User: The target is bacterial 3-dehydroquinate dehydratase.

Target sequence: MKILVVNGPNLNLLGTREPEIYGTVSMEELKGMIAGRALQIGAEVEFFQSNQEGEIIDFIHRYRDADGMIINPAALTHTSFAIRDAISAVDMTAVEVHLSNIHSREEFRRISLIAPVCIGQISGFGIGSYFLGLEALVNHLGKGNTPGVGNV

Starting binder: GIEDFSEEEFEREKKKWAERMKKRLKEKIEKAKKEYGEGSEEYEAAEYMYNAFLNMDEKTLKKFFRVFPNKPKWLFEFLKMLFFEYKKANQ

Folding the sequences together gives this model.
Amino acid sequence: MKILVVNGPNLNLLGTREPEIYGTVSMEELKGMIAGRALQIGAEVEFFQSNQEGEIIDFIHRYRDADGMIINPAALTHTSFAIRDAISAVDMTAVEVHLSNIHSREEFRRISLIAPVCIGQISGFGIGSYFLGLEALVNHLGKGNTPGVGNV
Amino acid sequence: GIEDFSEEEFEREKKKWAERMKKRLKEKIEKAKKEYGEGSEEYEAAEYMYNAFLNMDEKTLKKFFRVFPNKPKWLFEFLKMLFFEYKKANQ
Repeated sequence: MKILVVNGPNLNLLGTREPEIYGTVSMEELKGMIAGRALQIGAEVEFFQSNQEGEIIDFIHRYRDADGMIINPAALTHTSFAIRDAISAVDMTAVEVHLSNIHSREEFRRISLIAPVCIGQISGFGIGSYFLGLEALVNHLGKGNTPGVGNV
Repeated sequence: GIEDFSEEEFEREKKKWAERMKKRLKEKIEKAKKEYGEGSEEYEAAEYMYNAFLNMDEKTLKKFFRVFPNKPKWLFEFLKMLFFEYKKANQ
């Protein structure tokens, strides 16, 4: 099972900026944690981070045969119809994640253009959002279907 | 790449890699002892990480070697995360 982990602008600075909002774990440390957890639950991850919208789109196109994607679009969450369209165009099964609770910030940061093409959004659990997203995505893909209401 | 290895080559190179990881994890134990002492959380973490690596299931170990042979820090961060999860579960 191949899962993409895509990070938008400025996330390469994770652990060095605004620690009350984003914590102290670096992007390299987070990659190691995610990579190990993914292998433990039967997934292999491919990481990508870019400050450039077009590079993120090209990465999604290049790895369109992946089983799923975890995406933290950062500021592009609120502005990028192009990333939204890329996810939809290649029929990528995606979970949107955020470190901070985007709904507790400025009004314009409460709307995600990316969420409507994702299977869900996980926001506000720090780096835990990635692990929750990974679990949610692997569980979704492992069932072969998306149950509407709990699987009973 | 590793994908091109025969089964015999894969097992040989994985074994070499595993010995290097084990050596580095032992070095972390000695470093933590020297810098923080045997009673420290840092020392406890280093010992836990070493034992977690030794006890890692074969399937996961093979995947780490195949996928991330040149990312030892990622392996170590994963092992450190397991320690903190263990500490949390026992508090």

All structures and binding changes here are computed predictions, not observations.

The binder's Phe78 rests against the target's Gly36, Arg37 and Gln40. If I introduce F78I, does binding go down?

Model: Yes, predicted binding drops sharply. The mutant cannot be placed reliably on the target, so its contacts are unknown. Glycine leaves exposed backbone that a flat ring can cover, and the shorter, branched isoleucine probably covers it poorly. The starting binder remains the working design.

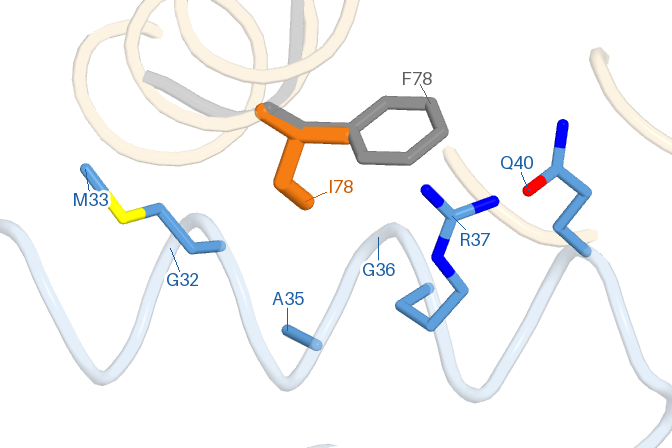
F78I laid onto the earlier pose near target Gly36, Arg37 and Gln40, with the old side chain gray, the new one orange and target residues blue. Only one of the repeated predictions is pictured each time, with dashes for its possible hydrogen bonds; the text goes by what most predictions agree on, which may be fewer bonds.

User: Binder Glu77 touches target Glu29 and Gly32. Rate E77A as positive, negative or null for affinity.

Model: Strongly positive, by prediction. Ala77 meets target Glu29 and Met33, and binder Val67 gains contact with target Leu39. The old glutamate holds its negative charge close to that of Glu29, so removing it likely relieves repulsion. E77A enters the working design.

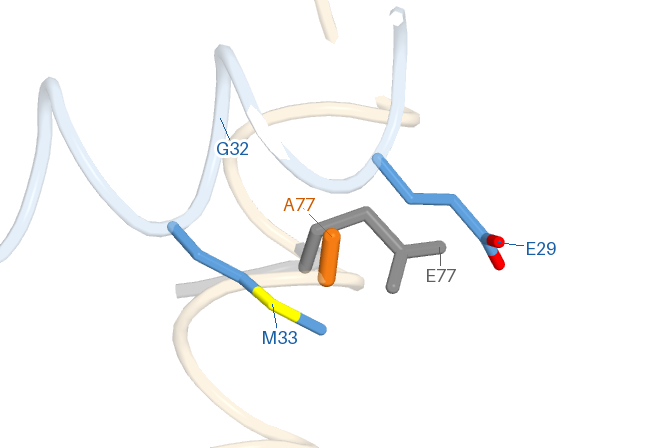
E77A with target Glu29, Gly32 and Met33.

User: Lys71, in a binder loop, has no lasting contact with the target. Say what K71A does to the interaction.

Model: It loosens the predicted interaction greatly, leaving no dependable binding arrangement. The contacts don't explain why. The working design keeps Lys71.

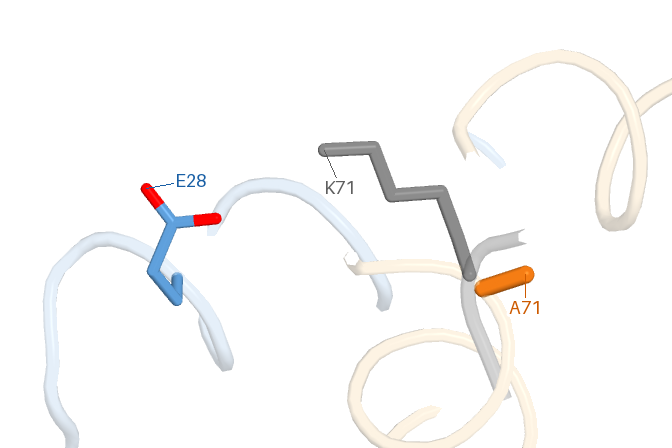
K71A with target Glu28.

User: Binder Trp74 hydrogen-bonds to target Glu28 and touches Lys31, Gly32, Ala35 and Phe47, while binder Phe78 meets target Gly36 and Gln40. Is binding preserved, improved or reduced following W74Y and F78Y?

Model: Much reduced, in the prediction. Tyr74 retains only target Lys31 and Gly32. Tyr78 touches target Gly36 and Arg37 and hydrogen-bonds to Gln40. Losing tryptophan's broad surface and its bond to Glu28 is a plausible cause, though the two mutations can't be judged separately. Neither is kept.

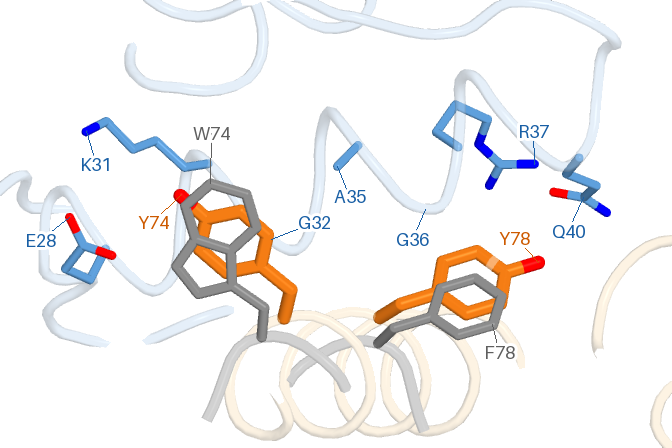
W74Y and F78Y with target Glu28, Lys31, Gly32, Ala35, Gly36, Arg37 and Gln40.

User: Binder Lys63 just grazes target Leu39, and binder Met81 lies against target Met33, Arg37 and Phe131. If I introduce K63R and M81W, does binding go down?

Model: No, it is predicted to go up. Arg63 hydrogen-bonds to the backbone of target Leu39, and Trp81 covers the same residues as methionine. Binder Lys80 gains a salt bridge to target Glu29, while binder Glu85 loses its bridge to target Arg37. The new bonds or the larger nonpolar surface could be helping, so neither mutation earns sole credit. Both join the working design.

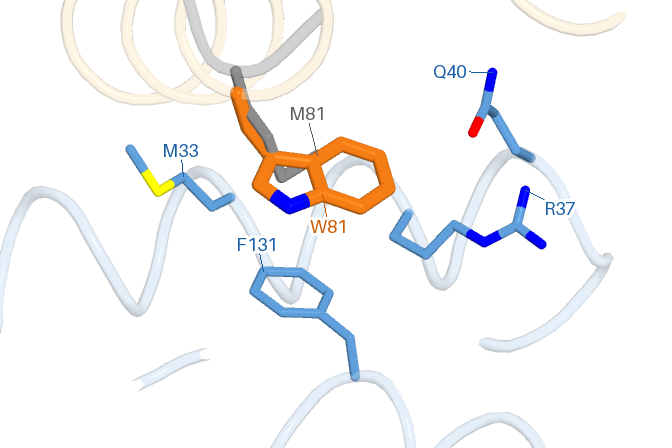
M81W with target Met33, Arg37, Gln40 and Phe131.

User: Binder Phe68 contacts target Ala35 and Leu39, and binder Ala77 contacts target Glu29 and Gly32. How would you rate F68S with A77Y for affinity?

Model: Strongly negative, most likely. Ser68 has no stable partner on the target. Tyr77 adds contact with target Glu28, while binder Trp74 loses its hydrogen bond to that residue and its contact with target Lys31. Serine may leave a nonpolar patch uncovered, tyrosine may crowd Trp74, or both. The working design is unchanged.

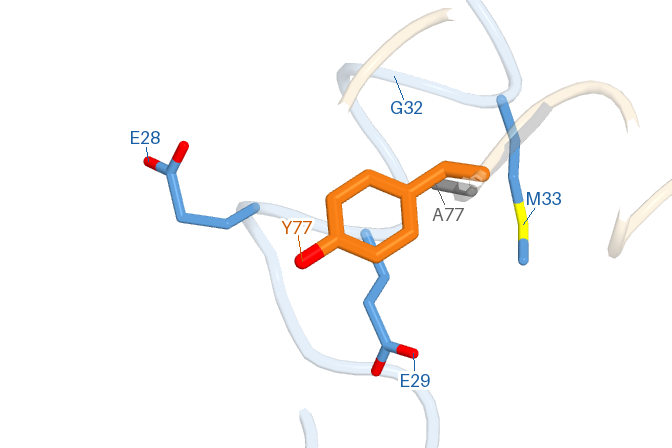
A77Y with target Glu28, Glu29, Gly32 and Met33.

User: Binder Phe78 covers target Gly36, Arg37 and Gln40, and binder Trp81 covers target Met33, Arg37 and Phe131. What do F78N and W81R do to the interaction?

Model: They are expected to loosen it severely. Asn78 trades the ring's contacts for a hydrogen bond to the backbone of target Gly32. Arg81 still reaches target Met33 and Phe131 but brings a positive charge close to Arg37. Lost nonpolar coverage and charge repulsion could both contribute. The pair is dropped.

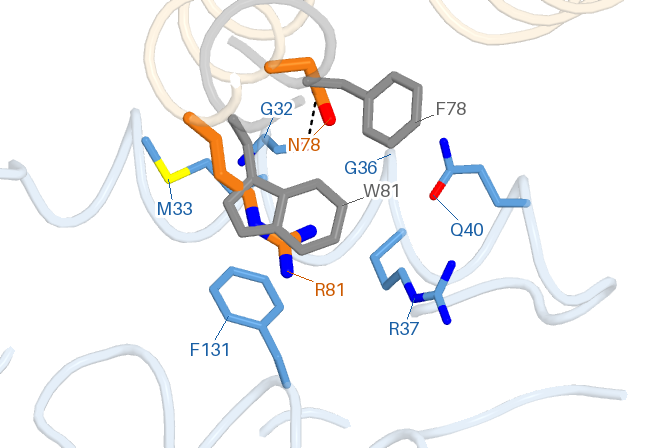
F78N and W81R with target Gly32, Met33, Gly36, Arg37, Gln40 and Phe131.

User: Binder Arg63 hydrogen-bonds to the backbone of target Leu39. Is binding preserved, improved or reduced after R63A?

Model: Roughly preserved, according to the prediction. Ala63 still touches Leu39, without the hydrogen bond. That bond therefore seems to be worth little, perhaps because water can satisfy the backbone equally well. With no clear gain, the working design keeps Arg63.

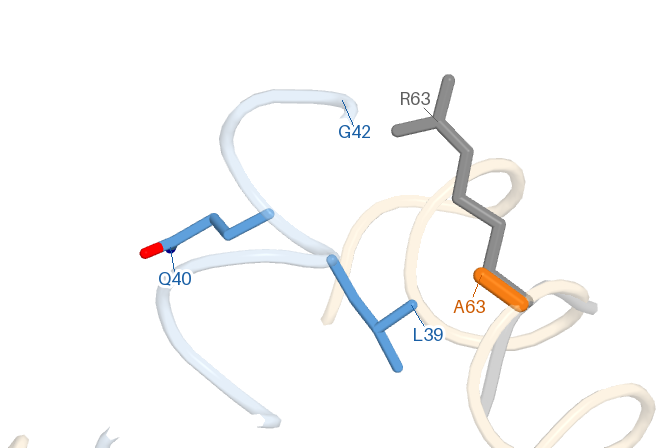
R63A with target Leu39, Gln40 and Gly42.

User: Besides that bond from Arg63, the binder has Leu82 lightly brushing target Gln40. If I introduce R63Y and L82Q, does binding go down?

Model: Yes, predicted binding falls steeply, and the mutant's position on the target is too uncertain to assign contacts. Since alanine is tolerated at 63, the missing arginine is an unlikely cause. Tyrosine may fit badly, or glutamine may disturb the binder's own nonpolar packing. Neither is carried forward.

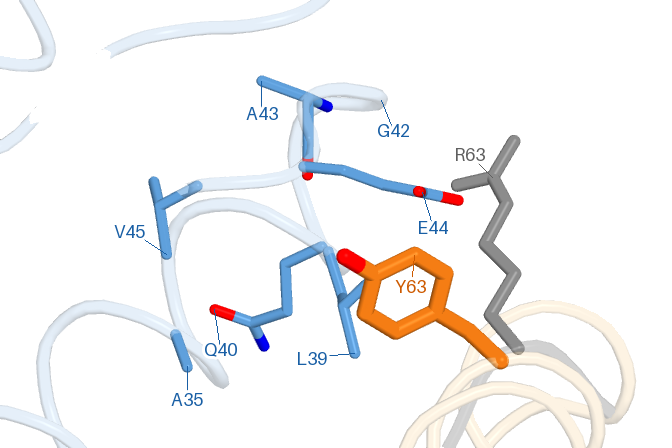
R63Y laid onto the earlier pose near target Ala35, Leu39 and Gln40.

User: Binder Arg63 bonds to target Leu39, and binder Phe68 rests on that residue and Ala35. Rate R63Y with F68V for affinity.

Model: The prediction is strongly negative. The binder shifts, Tyr63 takes up target Ala35 and Leu39, and Val68 makes no consistent contact. Binder Val67 also comes away from target Leu39, and binder Phe78 from target Arg37. Valine is nonpolar but may be too short to replace the ring, although tyrosine could share the blame. The working design stands.

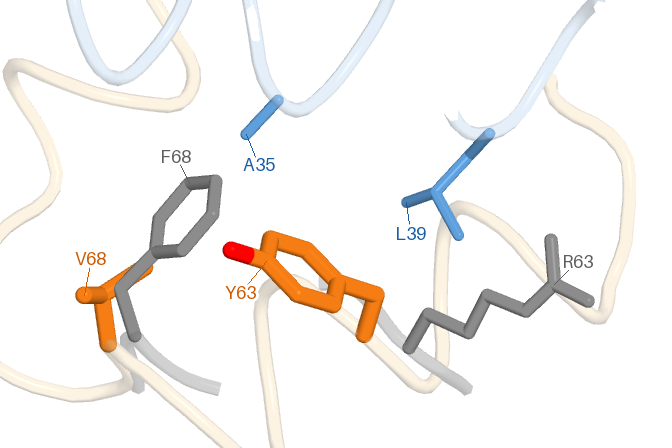
R63Y and F68V with target Ala35 and Leu39, the old binder laid onto the new pose.

User: Binder Pro69 makes no regular contact with the target, and binder Trp81 lies on target Met33, Arg37 and Phe131. Say what P69L and W81M do to the interaction.

Model: They tighten the modelled interaction. Leu69 doesn't engage the target either, and Met81 keeps tryptophan's partners. The binder repositions: its Phe78 gains target Met33, and its Glu85 regains the salt bridge to target Arg37, while Arg63 loses its backbone bond. Replacing proline may let the binder's third helix settle differently, but the effect isn't separable from the return to methionine. Both go into the working design.

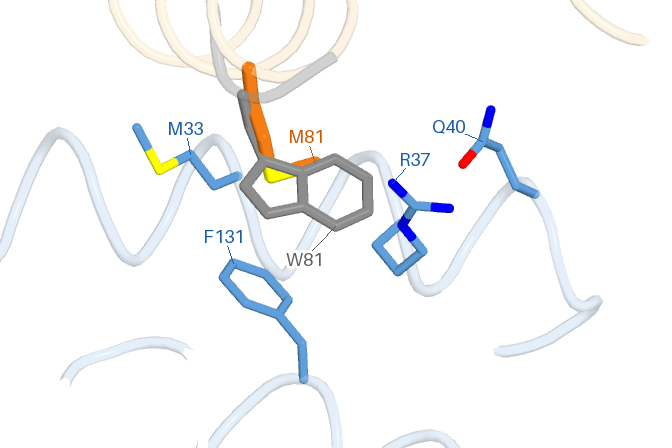
W81M with target Met33, Arg37, Gln40 and Phe131.

User: Binder Glu85 forms that salt bridge with target Arg37. Is binding preserved, improved or reduced with E85F?

Model: Reduced, the prediction says. Phe85 finds no steady partner. Binder Met81 loses target Arg37 and binder Phe78 loses target Met33, despite added contacts from binder Phe64 and Phe68. The charge pair probably helps secure this end of the helix in the present arrangement. Glu85 stays.

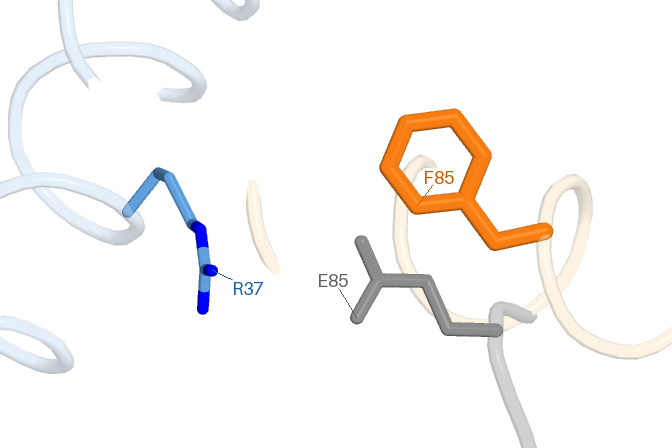
E85F with target Arg37.

User: Binder Phe68 now touches target Ala35 and Gly36, and binder Met81 touches target Met33, Arg37 and Phe131. If I introduce F68H and M81D, does binding go down?

Model: Yes, a large drop is predicted. The binder moves, and His68 holds no stable contact. Asp81 keeps target Met33 and forms a salt bridge with Arg37 but loses Phe131. Both mutations put polar groups where nonpolar ones fit, which the new bridge apparently cannot offset. Neither is retained.

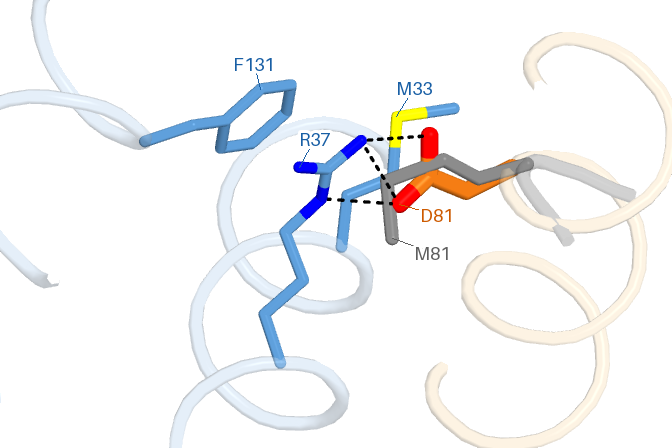
M81D with target Met33, Arg37 and Phe131.

User: With binder Met81 still against target Met33, Arg37 and Phe131, is M81Y positive, negative or null for affinity?

Model: Null, most likely. Tyr81 keeps target Met33 and Phe131, but both it and binder Glu85 lose hold of target Arg37. Meanwhile, binder Arg63 and Phe68 regain target Leu39, and binder Phe64 regains target Gly36. These gains and losses may cancel. The working design keeps methionine.

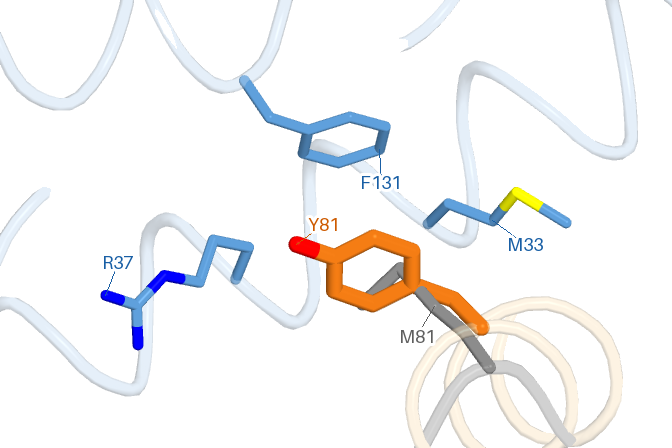
M81Y with target Met33, Arg37 and Phe131.

User: Binder Ala77 touches target Glu29, and binder Met81 spans target Met33, Arg37 and Phe131. What do A77R and M81L do to the interaction?

Model: They loosen it greatly in the prediction. Arg77 forms a salt bridge with target Glu29 and touches Met33, while Leu81 keeps only Met33. Leucine may lack the reach for target Phe131, or arginine may be too bulky here. The pair is left out.

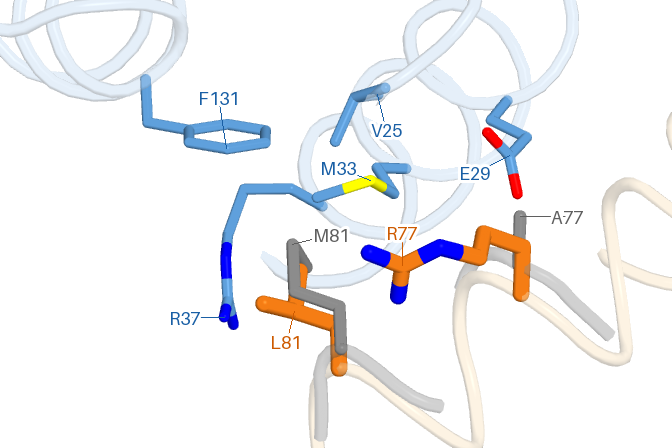
A77R and M81L with target Glu29, Met33, Arg37 and Phe131.

User: Which design is best overall?

Model: The working design carrying K63R, P69L and E77A, which is predicted to bind far better than the starting binder, with a confidently modelled interface.

Final sequence: GIEDFSEEEFEREKKKWAERMKKRLKEKIEKAKKEYGEGSEEYEAAEYMYNAFLNMDEKTLKRFFRVFLNKPKWLFAFLKMLFFEYKKANQ

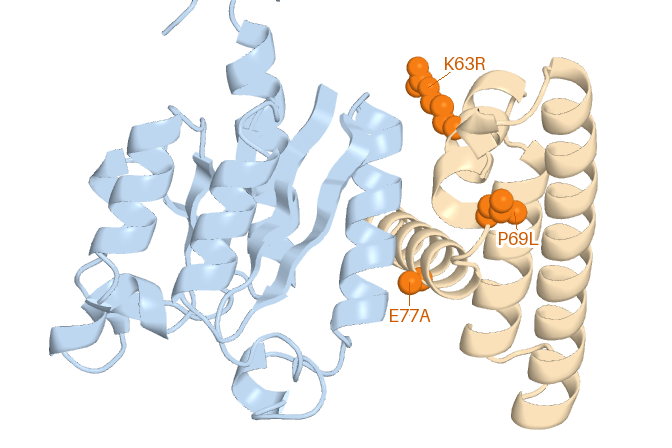
The final complex, with the target pale blue, the binder pale orange and side chains that differ from the start as orange spheres.

User: What does this target want from a binder?

Model: The predictions favor broad nonpolar coverage of the target helix running through Gly32 and Gly36. The binder's fourth helix supplies Trp74, which bonds to target Glu28 and reaches Phe47, and Phe78, whose ring covers target Gly36. Position 81 suits a long or aromatic uncharged side chain, such as methionine, tryptophan or tyrosine, that reaches target Met33 and Phe131. Small, neutral Ala77 suits the spot beside target Glu29, and acidic Glu85 pairs with target Arg37.

On the binder's third helix, Phe64 and Val67 cover target Leu39, and Phe68 covers target Ala35 and Gly36. Position 63 accepts arginine or alanine, and Leu69 is favored only as part of a pair.

The clearest things to avoid are an acid at 77, isoleucine at 78, and losing Glu85 or Lys71, even though that lysine has no steady target contact. Evidence from paired mutations also argues against replacing Trp74 or Phe68, adding bulk at 77 or placing a charge at 81. A new salt bridge or hydrogen bond does not appear to repay lost nonpolar contact.